The starting design is a helical minibinder of 87 residues, set against an HTH hxlR-type domain-containing protein from Alphaproteobacteria.

Target sequence: MKKNENNIKFHHSGETCPAFLALGLIANKWSVKILYALSHAGEKPLRFGEIQKLLGNITQRELSKHLREFERSGLVTRKAYPEVPPRVEYKLTRLGYSLKEPVDALSNWSQTYGAEVLKNRGLYEEKKS

Starting binder sequence: SDYFDEEEKERAIEFIEELEKLGAENADNEEKKAIAEYNLEQLLKILNGEDVNDDDFGEFGNLQYLDDETKEELKEKIREALEKIRQ

The binder's first helix runs past the target's basic Arg61, Lys65, Arg68 and Arg78. Its second helix and the following loop meet a target loop spanning Pro82 to Pro86, while its third helix faces Phe48, Gln60, Ser64 and Tyr90. All structures and outcomes here are model predictions, untested by experiment.

Each variant is compared with the template, the best design so far. Replacements are always in the binder.

## Positions 55 and 59

The variant combining p.Asp55Glu and p.Glu59Asn ranks worse than the starting design. Asp55, in the binder's loop, has no stable partner, but Glu59, on helix 3, forms a salt bridge with target Arg78 and a hydrogen bond to Tyr90. The shorter, neutral asparagine cannot form a salt bridge, a plausible cost, though the variant cannot be placed reliably and neither replacement is isolated.

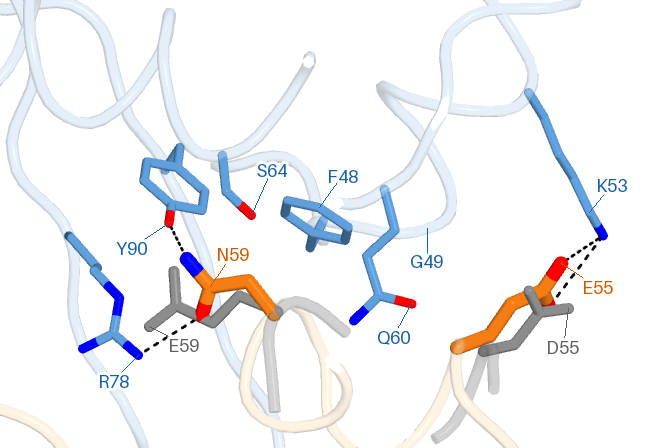
The p.Glu59Asn and p.Asp55Glu sites near target Phe48, Arg78 and Tyr90, with old side chains gray, new ones orange and target residues blue. Each close-up shows one of several predicted models, with close polar atoms joined by dashes; the text goes by what most predictions agree on, which may be fewer bonds.

## Position 11

With p.Arg11His, predicted binding is improved. On helix 1, Arg11 pairs with target Glu71 but holds its positive charge close to Arg68 and Arg78. Histidine, mostly neutral, hydrogen-bonds to all three, probably relieving repulsion. Target Arg68 also changes partners, gaining a salt bridge with binder Glu59 while losing one with Glu7 and a backbone hydrogen bond with Phe4. This variant becomes the template.

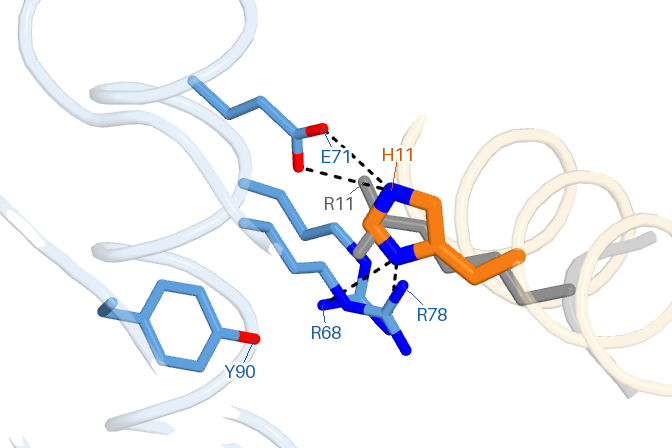
Replacement p.Arg11His beside target Arg68, Glu71 and Arg78.

## Positions 4 and 59

Together, p.Phe4Ile and p.Glu59Lys are predicted to be strongly deleterious, and no dependable complex emerges. In the template, Phe4 on helix 1 lies across target Arg61, Ser64, Lys65 and Arg68, and Glu59 bridges Arg68 and Arg78. Lysine would bring a positive charge to those arginines, while isoleucine offers less surface than a ring. Either could contribute.

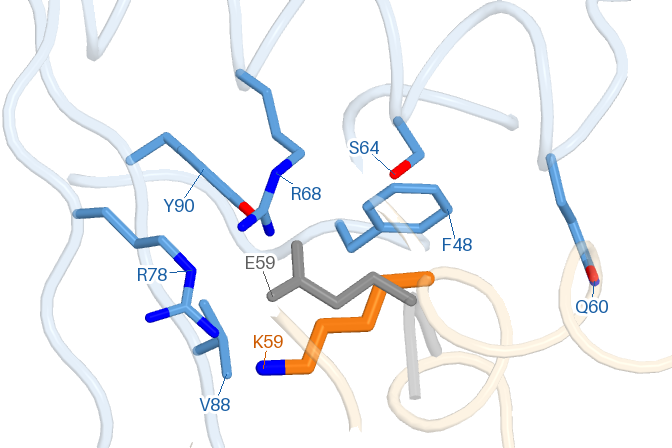
The p.Glu59Lys site with target Phe48, Arg68, Arg78 and Tyr90.

## Position 7

The p.Glu7Asn variant is predicted to bind more weakly. Glu7, on helix 1, rests against target Arg68; asparagine keeps that contact and even adds a hydrogen bond. The contacts do not explain the decline, although a long acidic side chain may suit this basic patch better.

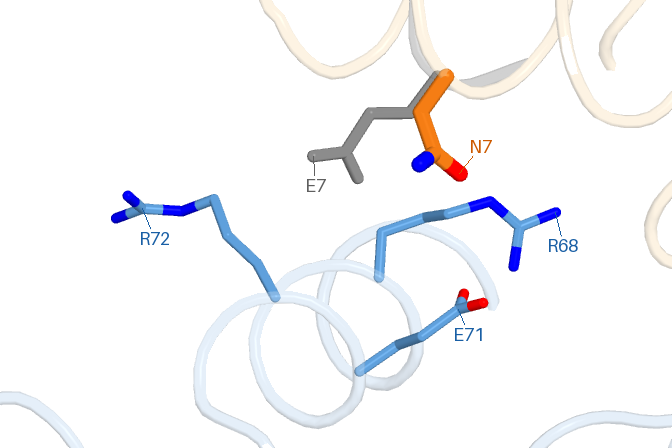
Replacement p.Glu7Asn near target Arg68, Glu71 and Arg72.

## Position 7 again

Next, p.Glu7Asp ranks far worse than the template. Aspartate keeps the charge but only grazes target Arg68, and binder His11 loses its hydrogen bond to Arg78. Charge alone is evidently insufficient. Both replacements tried here shorten the side chain, suggesting that reach matters.

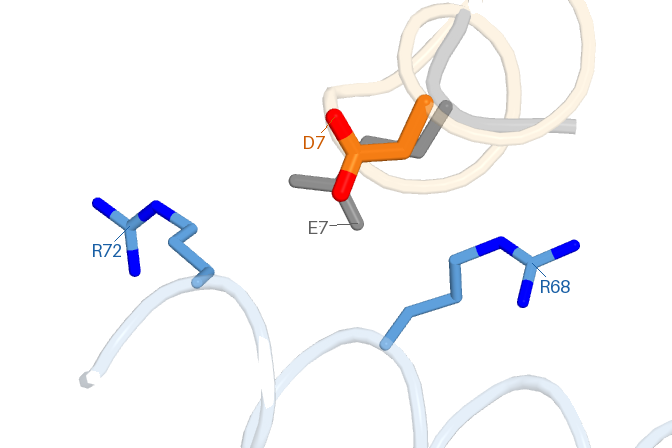
Replacement p.Glu7Asp near target Arg68 and Arg72.

## Positions 35 and 60

The pair p.Ile35Thr and p.Phe60Met is predicted to be beneficial. On helix 2, threonine keeps isoleucine's contacts with target Glu83 and Val84, with a more polar surface. On helix 3, Phe60 touches target Val88, whereas the flexible methionine settles against Pro86. Either may fit the target loop better, so the credit stays with the pair. Both enter the template.

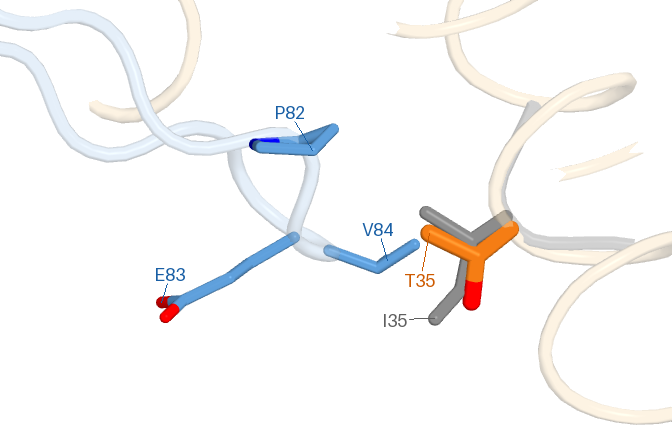
Replacement p.Ile35Thr beside target Pro82, Glu83 and Val84.

## Positions 38 and 57

Predicted binding is sharply reduced by p.Tyr38Val with p.Phe57Leu. Valine on helix 2 still touches target Val84, as tyrosine does, but leucine in the binder's loop fails to keep phenylalanine's contact with Pro86. Aromatic rings stack well on proline, and shrinking both side chains probably leaves the target loop less well enclosed.

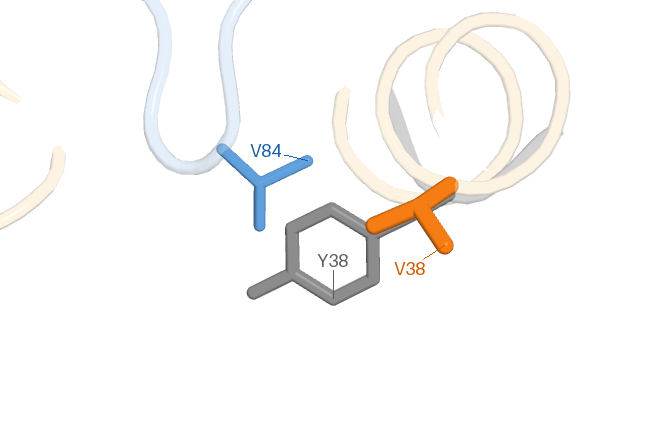
Replacement p.Tyr38Val next to target Val84.

## Positions 15 and 19

A variant carrying p.Phe15Met and p.Leu19Tyr ranks far worse, and its position on the target is uncertain. In the template, these helix 1 residues both touch target Pro82, with Phe15 also covering Ala80 and Pro86. Removing one ring and adding another a turn away may spoil that nonpolar fit.

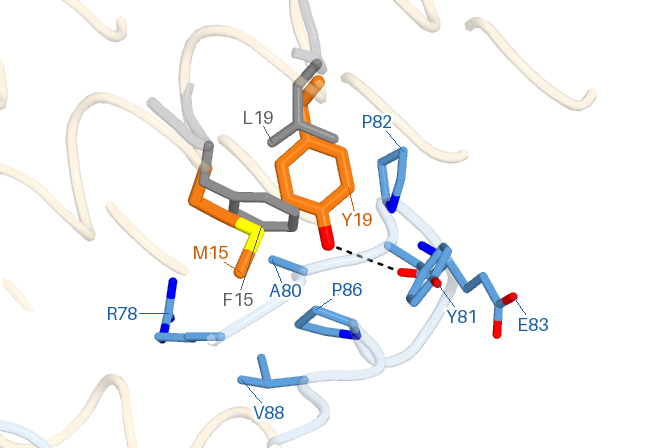
Replacements p.Phe15Met and p.Leu19Tyr around target Ala80, Pro82 and Pro86.

## Positions 4 and 62

Combining p.Phe4Met with p.Asn62Met is expected to hurt. Met4 preserves the ring's contacts with target Ser64, Lys65 and Arg68. On helix 3, Asn62 hydrogen-bonds to target Gln60 and Ser64, whereas methionine merely leans on Arg61 and Ser64. Binder Gly58 also loses its backbone hydrogen bond to Gln60. The lost polar network is a likely cause, though a cost at position 4 remains possible.

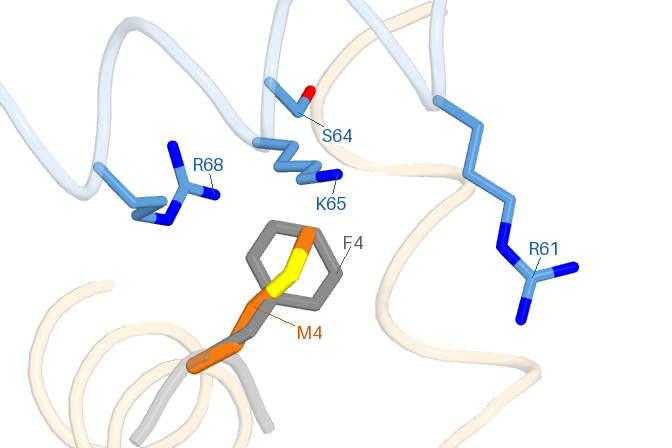
Replacement p.Phe4Met against target Arg61, Ser64, Lys65 and Arg68.

## Positions 58 and 59

With p.Gly58Pro and p.Glu59Gln, the binder is predicted to bind far more weakly, and no trustworthy arrangement is found. The template's Gly58 makes a backbone hydrogen bond to target Gln60, which proline could disturb because it is rigid and lacks an amide hydrogen. Glutamine has glutamate's shape but no charge to offer Arg68 and Arg78. The two effects cannot be separated.

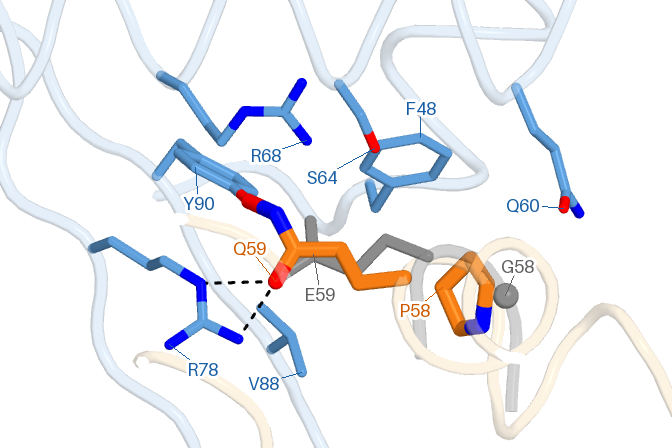
Replacements p.Glu59Gln and p.Gly58Pro near target Gln60, Arg68, Arg78 and Tyr90.

## Positions 57 and 62

The replacements p.Phe57Gln and p.Asn62His are together strongly deleterious in the prediction. Glutamine removes the ring from target Pro86, and the bulkier histidine may not reproduce asparagine's hydrogen bonds to Gln60 and Ser64. These are inferences from the template, since the variant has no reliable placement.

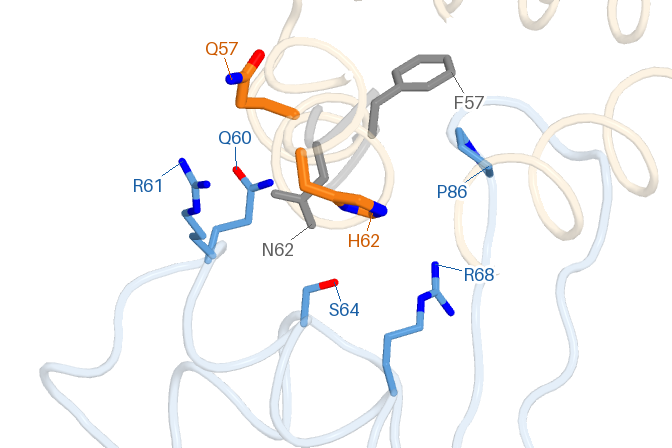
Replacements p.Asn62His and p.Phe57Gln near target Gln60, Ser64 and Pro86.

## Positions 3 and 15

For p.Tyr3Lys with p.Phe15Tyr, predicted binding is greatly reduced. Tyr3, on helix 1, lies against target Arg72 and hydrogen-bonds to Glu69. Lysine loses that bond and brings like charge to Arg72, although binder Glu7 gains a salt bridge there. Tyr15 keeps phenylalanine's contacts with Ala80 and Pro82, but both it and binder Met60 lose Pro86. Repulsion and a poorly accommodated hydroxyl are both plausible causes.

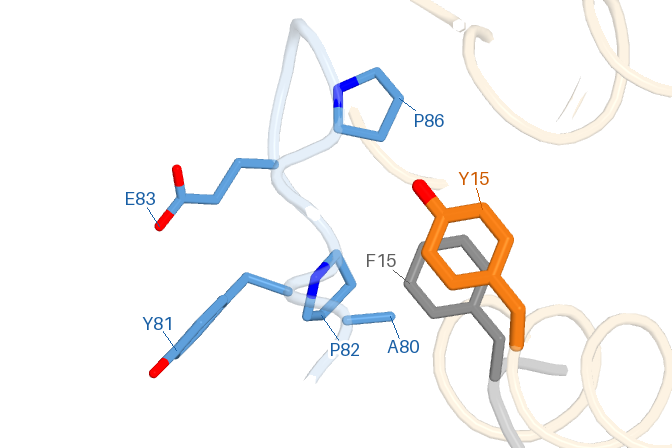
Replacement p.Phe15Tyr beside target Ala80, Pro82 and Pro86.

## Positions 34 and 61

The variant with p.Ala34Ser and p.Gly61Met ranks better. Position 34, on helix 2, has no lasting target contact either way, and Met61, like the glycine, only brushes target Gln60. Nearby, however, binder Glu59 gains a backbone hydrogen bond to Gln60, and Asn62 a hydrogen bond to Arg61. The benefit may be indirect, perhaps because methionine favors a helix more than glycine does, but neither replacement is tested alone. Both join the template.

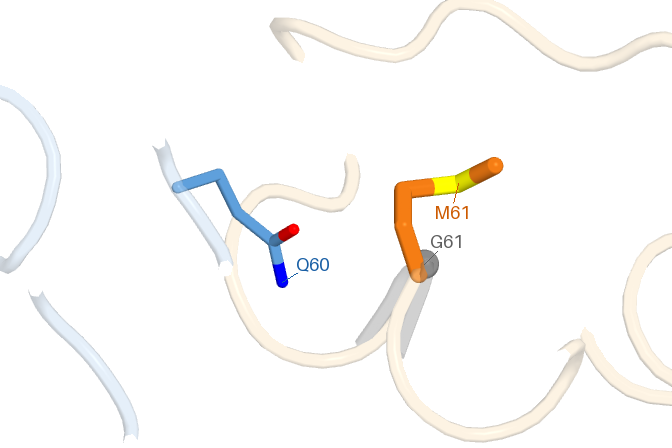
Replacement p.Gly61Met near target Gln60.

## Positions 39 and 59

Pairing p.Asn39Tyr with p.Glu59Met is expected to hurt badly, and leaves the complex poorly defined. Asn39, on helix 2, hydrogen-bonds to the backbone of target Glu83, a spot that tyrosine may be too large for. Methionine could preserve Glu59's contacts with target Phe48 and Val88, but not its salt bridges. This variant cannot tell us which matters more.

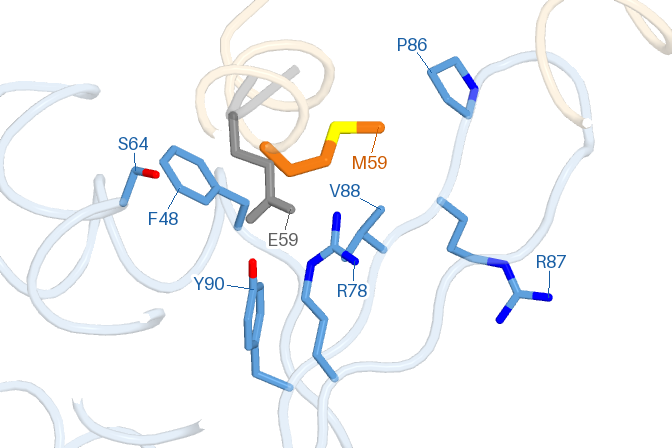
The p.Glu59Met site with target Phe48, Arg78, Val88 and Tyr90.

## Position 8

On its own, p.Glu8Gln ranks worse. The salt bridge from this helix 1 position to target Arg68 becomes a hydrogen bond, while binder Glu7 loses contact with Arg68 and Glu59 sits less closely against Tyr90. Because the two side chains are similar in size, the missing charge is the likely reason.

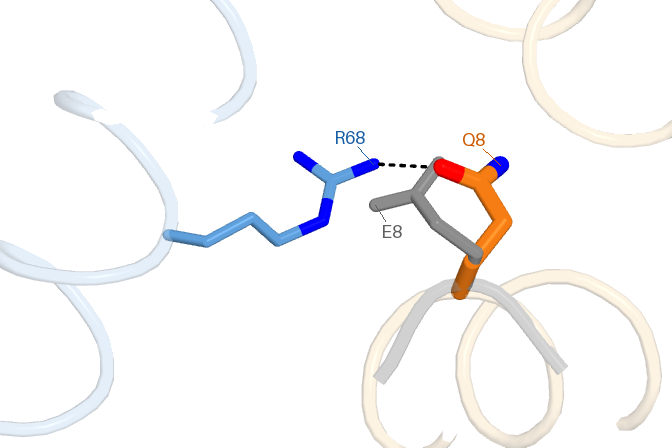
Replacement p.Glu8Gln facing target Arg68.

## Position 39

With p.Asn39Tyr alone, predicted binding is greatly reduced, and again the binder cannot be placed with confidence. A large ring probably cannot mimic the compact amide's bond to the backbone of target Glu83. This replacement is enough for a large decline, so the earlier pairing says little about p.Glu59Met.

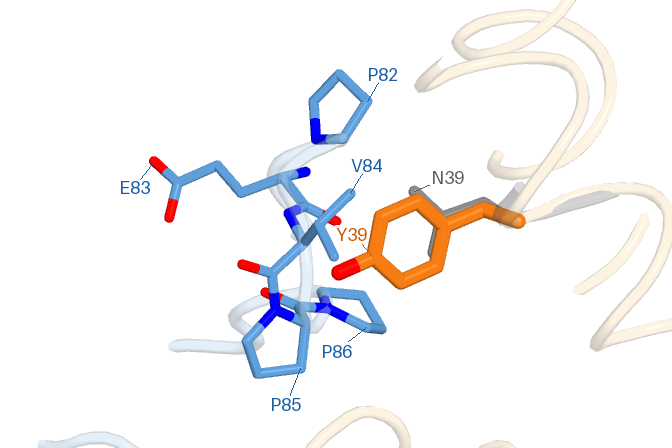
The p.Asn39Tyr variant laid onto the earlier design's pose, beside the target loop from Pro82 to Pro86.

## What the predictions favor

The best design carries p.Arg11His, p.Ala34Ser, p.Ile35Thr, p.Phe60Met and p.Gly61Met. It ranks far better than the start, and its interface is predicted with confidence.

Final binder sequence: SDYFDEEEKEHAIEFIEELEKLGAENADNEEKKSTAEYNLEQLLKILNGEDVNDDDFGEMMNLQYLDDETKEELKEKIREALEKIRQ

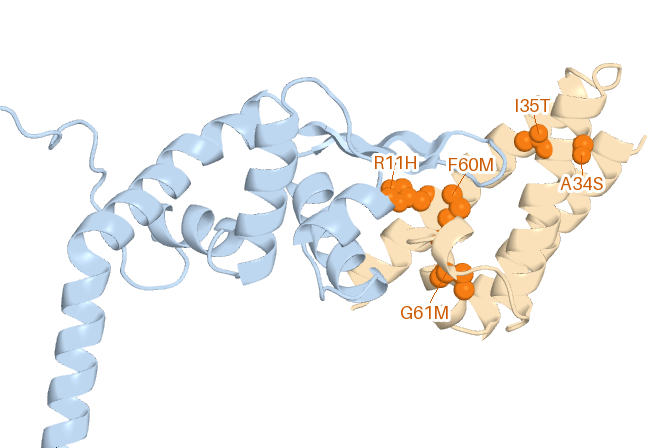
The whole final complex, with the target pale blue, the binder pale orange and side chains that differ from the start as orange spheres.

Facing target Arg68 and Arg78, the predictions favor glutamates at binder positions 7 and 8 and histidine over arginine at 11. Glu59 bridges both arginines, and every variant replacing it ranks worse, though always alongside another replacement.

Around the target's proline-rich loop, they favor retaining Phe15, Leu19, Tyr38 and Phe57 and adopting Thr35 with Met60, all on evidence from paired replacements. The case for a compact hydrogen-bonding side chain at 39 is more direct.

Near target Gln60 and Ser64, the favored arrangement keeps Gly58 and Asn62 for hydrogen bonding and includes Met61, which arrives together with Ser34. Tyr3 and Phe4 cover the neighboring basic side chains.

The predictions argue against positive charge near the target's arginines, shortened or neutralized glutamates, a bulky ring at 39, and loss of the aromatic cover on the target loop.